# Fitting a nanobody to the ATP synthase epsilon chain

A site built mostly from beta strands poses an awkward chemical problem. Its nonpolar side chains need close-fitting cover, while the polar and charged groups beside them need either a hydrogen-bond partner or continued access to water. Here the site belongs to the ATP synthase epsilon chain from Planctomycetota, and the binder is a nanobody. All structures and binding outcomes below are computational estimates, and none has been measured.

Target: MADLRLVLVTPEKTLFDRPVASLQVPLFDGGAGVYPGRAPLVGRLGAGVLRLRGAGGESESYFIDGGFVQVKGPVVSVLTNSAVECGQISRRVAQQQLSAVLAERAALDEEYRSKARRIETARRRLQAAGRE

Starting nanobody: QVQLVESGGGLVQPGGSLRLSCVASGFTSSNTYNNWFRQAPGKEREFVAGVFSIGNAKYYADSVKGRFTVSRDDAKNTVYLQMNSLKPEDTGVYYCKRLVLTTGKELWGQGTQVTVSS

Residues are numbered sequentially along each chain, not by an antibody scheme. Each design is made from the running best and compared with it.

## CDR2 positions 57 and 59

The first design is Tyr59Gly, in the nanobody's second binding loop, CDR2, and predicted binding is weaker. Neither it nor the starting design can be placed reliably on the target, so there are no contacts to compare. Chemically, the mutation removes an aromatic ring and frees the backbone.

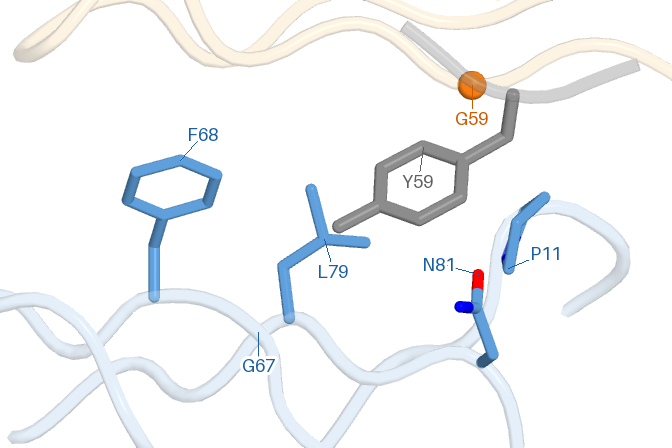
Tyr59Gly, with the old side chain in gray, the new residue in orange, and target residues including Pro11, Phe68 and Leu79 in blue. Only one of the repeated predictions is pictured each time, with dashes for its possible hydrogen bonds; the text counts only contacts that most of the models share.

Tyr59Phe ranks about the same as the start. The binding orientation is still uncertain, but removing only the hydroxyl has no apparent cost.

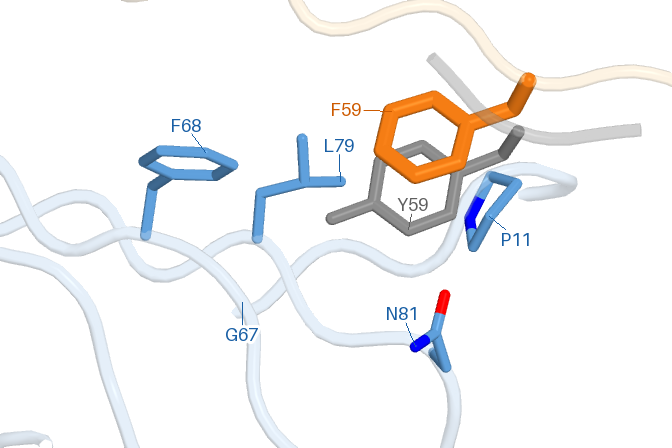
Tyr59Phe, shown with target Pro11, Gly67, Phe68, Leu79 and Asn81.

Ala57Ile, in the same loop, also leaves predicted binding about where it was. The larger, branched side chain does not settle the nanobody into a dependable position, and it is not carried forward.

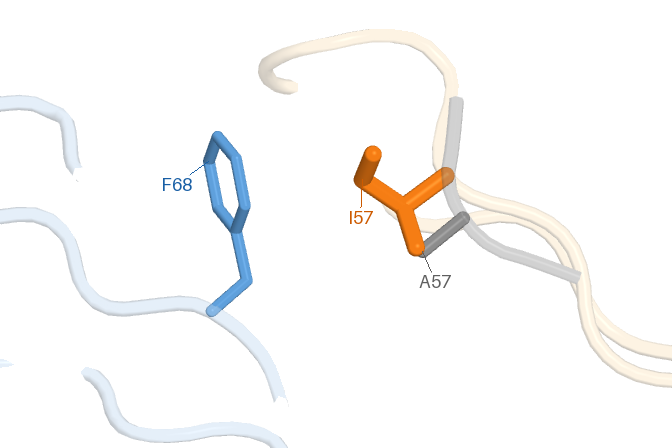
Ala57Ile, shown with target Phe68.

Tyr59Asn is predicted to impair binding, again without a trustworthy structure to explain it. Since glycine and asparagine both lose ground while phenylalanine holds level, the ring at position 59 seems to matter more than a polar group. The start remains the running best.

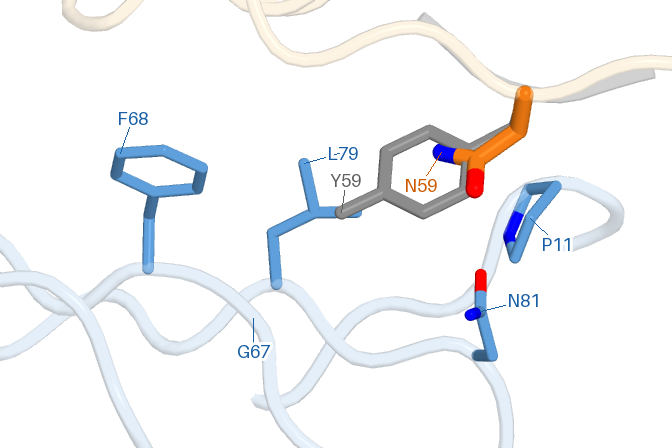
Tyr59Asn, with target Pro11, Phe68 and Leu79 among the residues drawn.

## CDR3 and the neighboring loops

With Gly104Ser, in CDR3, predicted binding is much stronger. The nanobody now has a well-defined position on the target, in which Ser104 rests against target Asp17 and hydrogen-bonds to it. A small hydroxyl is a natural partner for a carboxylate, and replacing glycine may also steady the loop. This design becomes the running best.

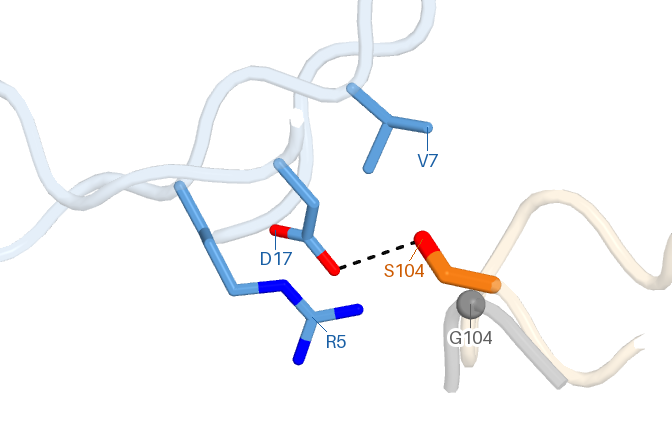
Gly104Ser, shown with target Arg5, Val7 and Asp17.

The next design pairs Leu99Val with Glu106Leu, both in CDR3, and ranks far lower. In the running best, Leu99 lies against target Val9 and Glu106 grazes target Thr14, whereas the variant has no dependable placement. Valine may be too short to reach its partner, or leucine may suit the polar surroundings of position 106 poorly. The two effects cannot be separated, and neither mutation is kept.

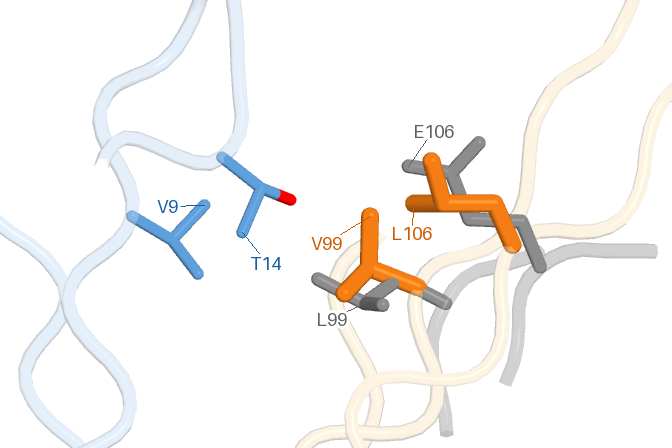
Leu99Val and Glu106Leu, shown with target Val9 and Thr14.

Tyr33Glu in CDR1, together with Ala57Val in CDR2, makes the nanobody far less likely to bind, by the model. Beforehand, Tyr33 covers target Val9, Pro11 and Leu79 and hydrogen-bonds to the Pro11 backbone, while Ala57 sits against target Phe68. Afterward, the complex is too uncertain to read. Putting a carboxylate on that nonpolar patch is a plausible cause, although the added bulk at position 57 could contribute. Both mutations are dropped.

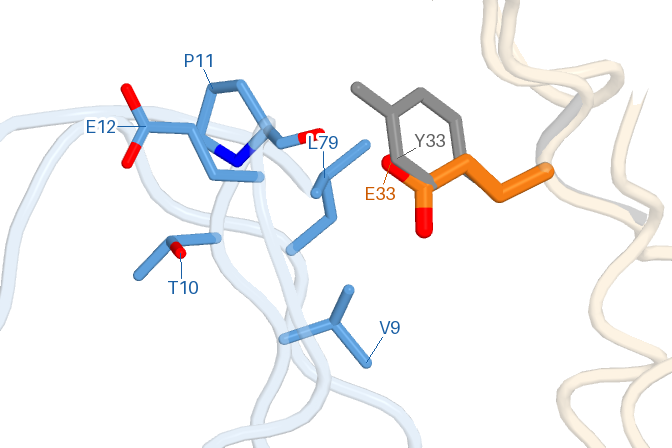
Tyr33Glu, with the variant laid onto the earlier design's pose, beside target Val9, Thr10, Pro11, Glu12 and Leu79.

Leu101Phe and Thr102Glu, back in CDR3, are together predicted to improve binding. Leu101 only skims target Val7, Val9, Val75 and Ser77, whereas Phe101 settles onto Val7, Val9 and Ser77. Position 102 trades a glancing contact with target Val75 for a hydrogen bond to target Arg5. That bond comes from the Glu102 backbone, so it is no evidence that the negative charge helps.

Elsewhere, binder Asn31 gains a hydrogen bond to target Ser77, binder Glu106 gains one to target Thr14, and binder Ile54 meets target Phe68. The broad ring probably fills space that leucine leaves open, but the credit belongs to the pair. Both join Ser104 in the running best.

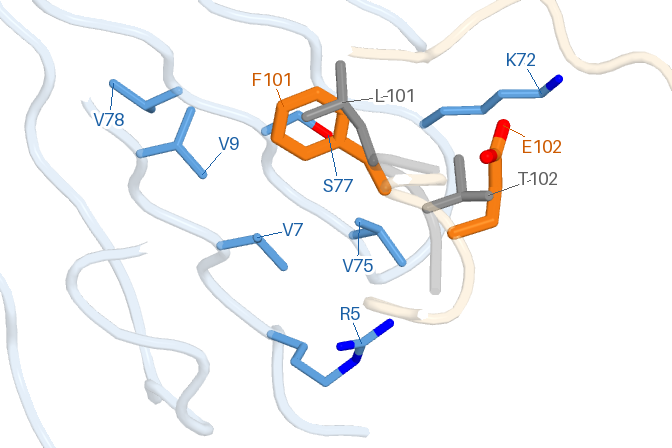
Leu101Phe and Thr102Glu, with target residues including Arg5, Val7, Val9, Val75 and Ser77.

Leu99Ile with Thr103Arg makes no clear difference to the ranking. Leu99 at this stage only brushes target Val9 and Thr14, and Ile99 sits more snugly on Val9. Thr103 has a faint contact with target Arg5, while Arg103 finds no lasting partner. A small gain and a small loss may cancel, or both mutations may be neutral. The running best stays as it is.

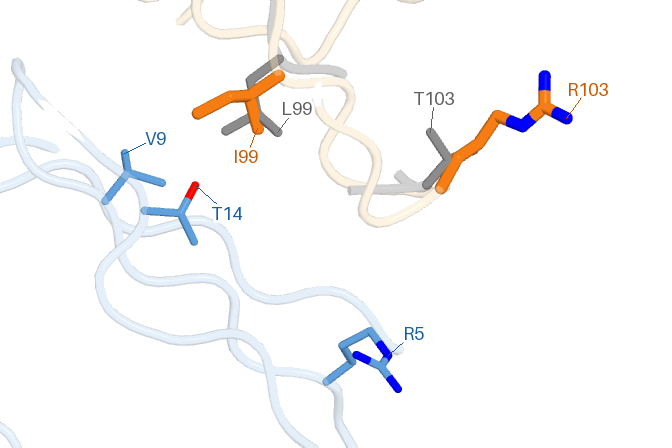
Leu99Ile and Thr103Arg, shown with target Arg5, Val9 and Thr14.

## The nonpolar patch and its polar rim

Phe52Gly, in CDR2, is predicted to impair binding severely. The Phe52 ring lies across target Phe68 and Leu79, and without it the nanobody has no well-defined position. Glycine offers nothing to cover these hydrophobic side chains and may loosen the loop as well.

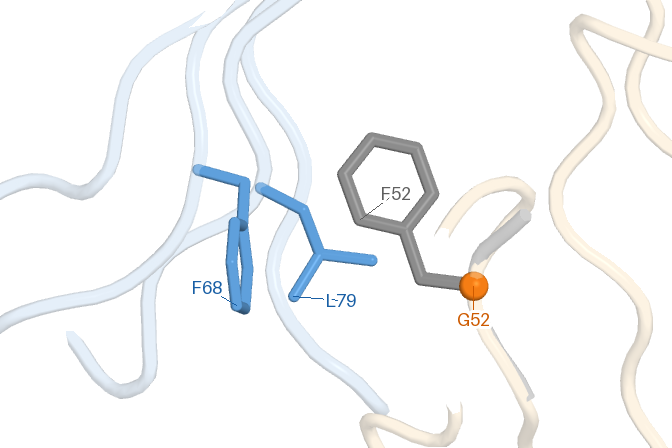
Phe52Gly, with the variant laid onto the earlier design's pose, beside target Phe68 and Leu79.

Ser104Asp, in CDR3, also ranks far lower. In the running best, Ser104 hydrogen-bonds to both Arg5 and Asp17 of the target, but the variant cannot be placed with confidence. Although aspartate might look like a good match for the arginine, it would also face another carboxylate and cannot donate a hydrogen bond as serine does. That mismatch is the likely problem, and serine stays.

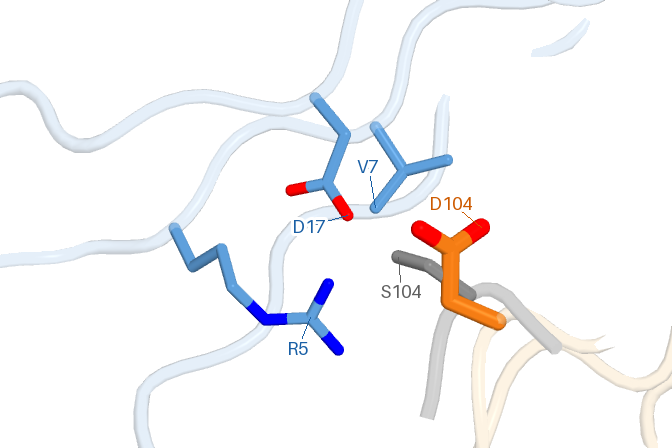
Ser104Asp, shown with target Arg5, Val7 and Asp17.

Combining Gly55Ser with Tyr59Phe in CDR2 gives weaker predicted binding. Gly55 is only just within reach of target Phe68, while Ser55 contacts target Val42 and hydrogen-bonds to target Gln70 through both backbone and side chain. The ring at position 59 keeps target Leu79 but shifts from Pro11 to Phe68, and framework residue Phe37 picks up target Glu12.

Against those gains, binder Asn31 loses its bond to target Ser77, binder Ile54 leaves target Phe68, and binder Phe101 leaves target Val9. The new contacts appear to come at the expense of the wider fit, and the pair is not kept.

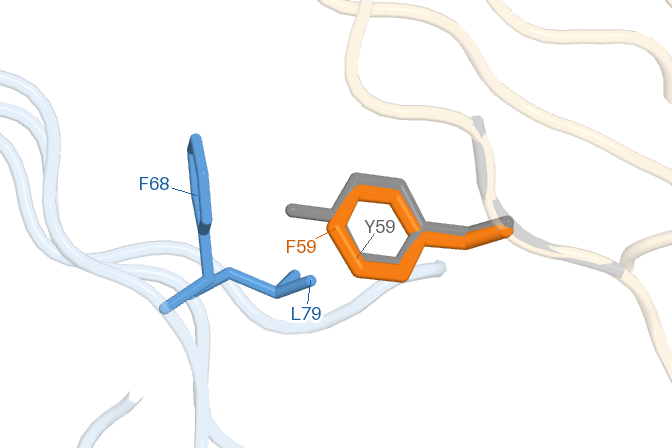
Tyr59Phe, with the old binder laid onto the new pose, beside target Phe68 and Leu79.

Tyr33Trp, in CDR1, ranks below the running best. Like tyrosine, tryptophan lies against target Pro11 and Leu79 and hydrogen-bonds to the Pro11 backbone. Farther away, binder Ser30 gains a hydrogen bond to target Lys72, and binder Ile54 loses touch with target Phe68. These contacts do not clearly explain the decline.

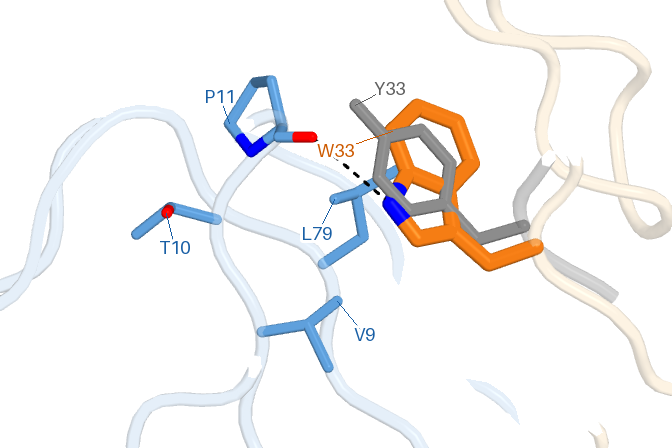
Tyr33Trp, shown with target Val9, Thr10, Pro11 and Leu79.

Phe52Trp, in CDR2, makes the nanobody more likely to bind, by the model. Trp52 retains the contacts with target Phe68 and Leu79 and extends to target Ser77, although binder Ile54 comes away from Phe68. Glycine, phenylalanine and tryptophan rank in order of size here, which suggests that this part of the sheet rewards broad aromatic cover. Trp52 is carried into the running best.

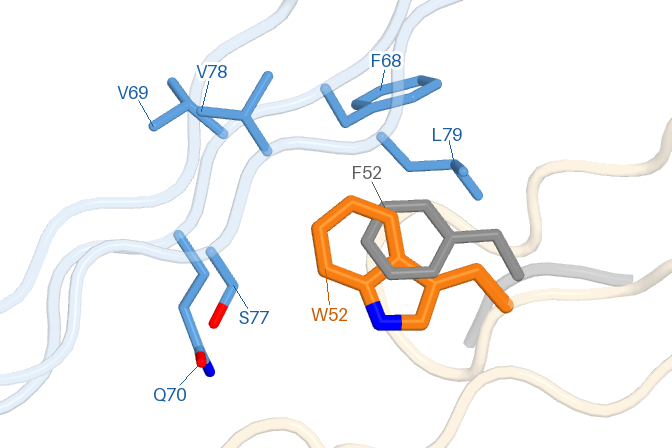
Phe52Trp, with target residues including Phe68, Gln70, Ser77 and Leu79.

Tyr59Phe, now alone in this background, leaves predicted binding essentially unchanged. Either ring contacts target Pro11 and Leu79. Phe59 also reaches target Asn81, while binder Tyr33 loses its contact with target Val9. The hydroxyl again looks dispensable, which points toward Gly55Ser as the trouble in the earlier pair, though the backgrounds differ. Tyr59 is retained.

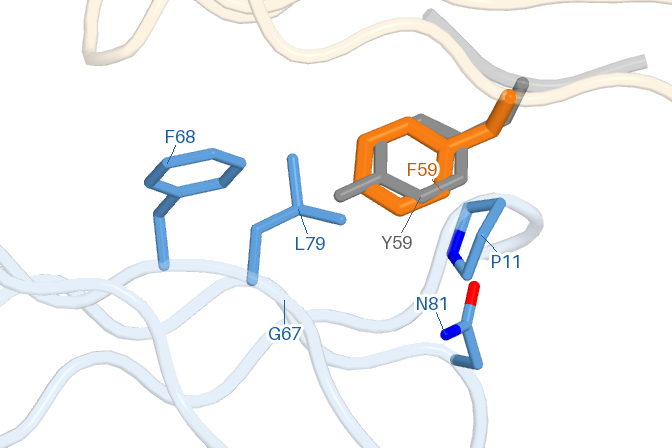
Tyr59Phe, shown with target Pro11, Gly67, Phe68, Leu79 and Asn81.

For Tyr33Gln in CDR1 plus Leu99Phe in CDR3, predicted binding is weaker. Gln33 hydrogen-bonds to the backbone of target Thr10 instead of Pro11, and gives up tyrosine's packing against Val9, Pro11 and Leu79. Phe99 keeps leucine's contact with target Val9 and adds Val7.

Around them, binder Trp52 gains target Val69 and Gln70, binder Ser104 bonds to target Arg5 but sits less closely on Asp17, and binder Glu106 loses its bond to target Thr14. A reasonable reading is that a flexible amide cannot replace the ring at position 33, but Phe99 may share the blame. Neither is kept.

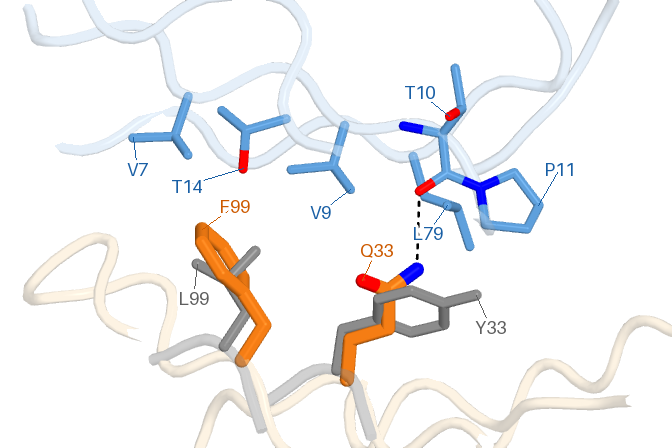
Tyr33Gln and Leu99Phe, shown with target Val7, Val9, Thr10, Pro11, Thr14 and Leu79.

Ile54Tyr, in CDR2, ranks lower. Ile54 fits against target Val42 and Gln70, whereas Tyr54 keeps only Gln70. Binder Trp52 gains contacts with target Val69 and Gln70, and binder Ser104 gains a hydrogen bond to target Arg5, but these evidently do not compensate. A compact, branched side chain probably suits the spot beside Val42 better than a long, flat ring.

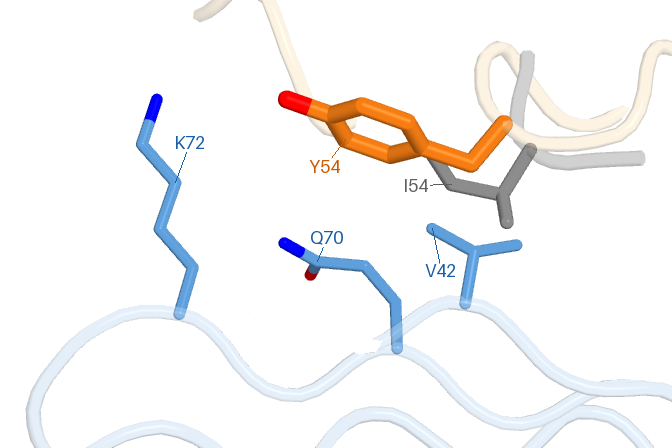
Ile54Tyr, shown with target Val42, Gln70 and Lys72.

## The whole interface

The best design overall carries Phe52Trp, Leu101Phe, Thr102Glu and Gly104Ser. It ranks far higher than the start, and its interface is predicted with confidence.

Final nanobody: QVQLVESGGGLVQPGGSLRLSCVASGFTSSNTYNNWFRQAPGKEREFVAGVWSIGNAKYYADSVKGRFTVSRDDAKNTVYLQMNSLKPEDTGVYYCKRLVFETSKELWGQGTQVTVSS

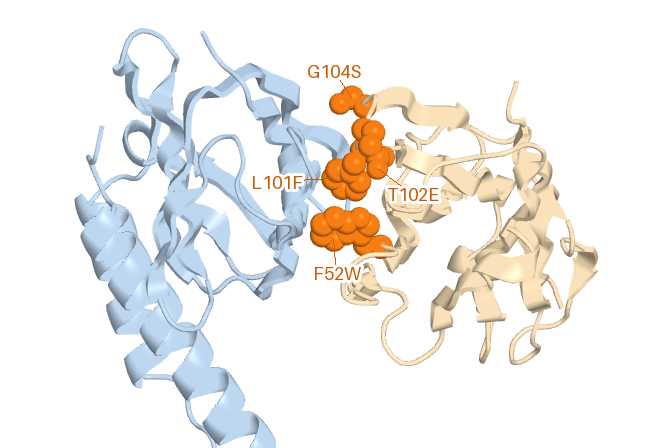
The whole final complex, with the target in pale blue, the binder in pale orange, and the side chains that differ from the start as orange spheres.

The predictions favor a binder that spreads aromatic rings over the target's nonpolar patch. That means tryptophan at position 52 over target Phe68, Ser77 and Leu79, tyrosine at 33 over target Val9, Pro11 and Leu79, and tyrosine or phenylalanine at 59 beside target Pro11 and Leu79. Phenylalanine at 101, tested only alongside Glu102, extends the cover to target Val7. The binder's aliphatic Ile54, Ala57 and Leu99 fill in around the rings, while framework Phe37 and Phe47 meet the target loop containing Pro11 and Glu12.

At the rim, the predictions favor well-matched hydrogen bonds, most clearly from a small, neutral donor at position 104 facing target Asp17. In support, binder Asn31 bonds to target Gln70 and Ser77, binder Asn35 to the target's Pro11 backbone, the binder's Glu102 backbone to target Arg5, and binder Glu106 to target Thr14.

They disfavor an acid at position 104, loss of the ring at 52 or 59, and probably a charged or amide side chain at 33. Extra bulk has to suit its position, since tryptophan ranks higher at 52 but lower at 33, and tyrosine ranks below isoleucine at 54. Designs that gain contacts in one place while losing them elsewhere can still rank lower, so each mutation is best judged across the whole interface.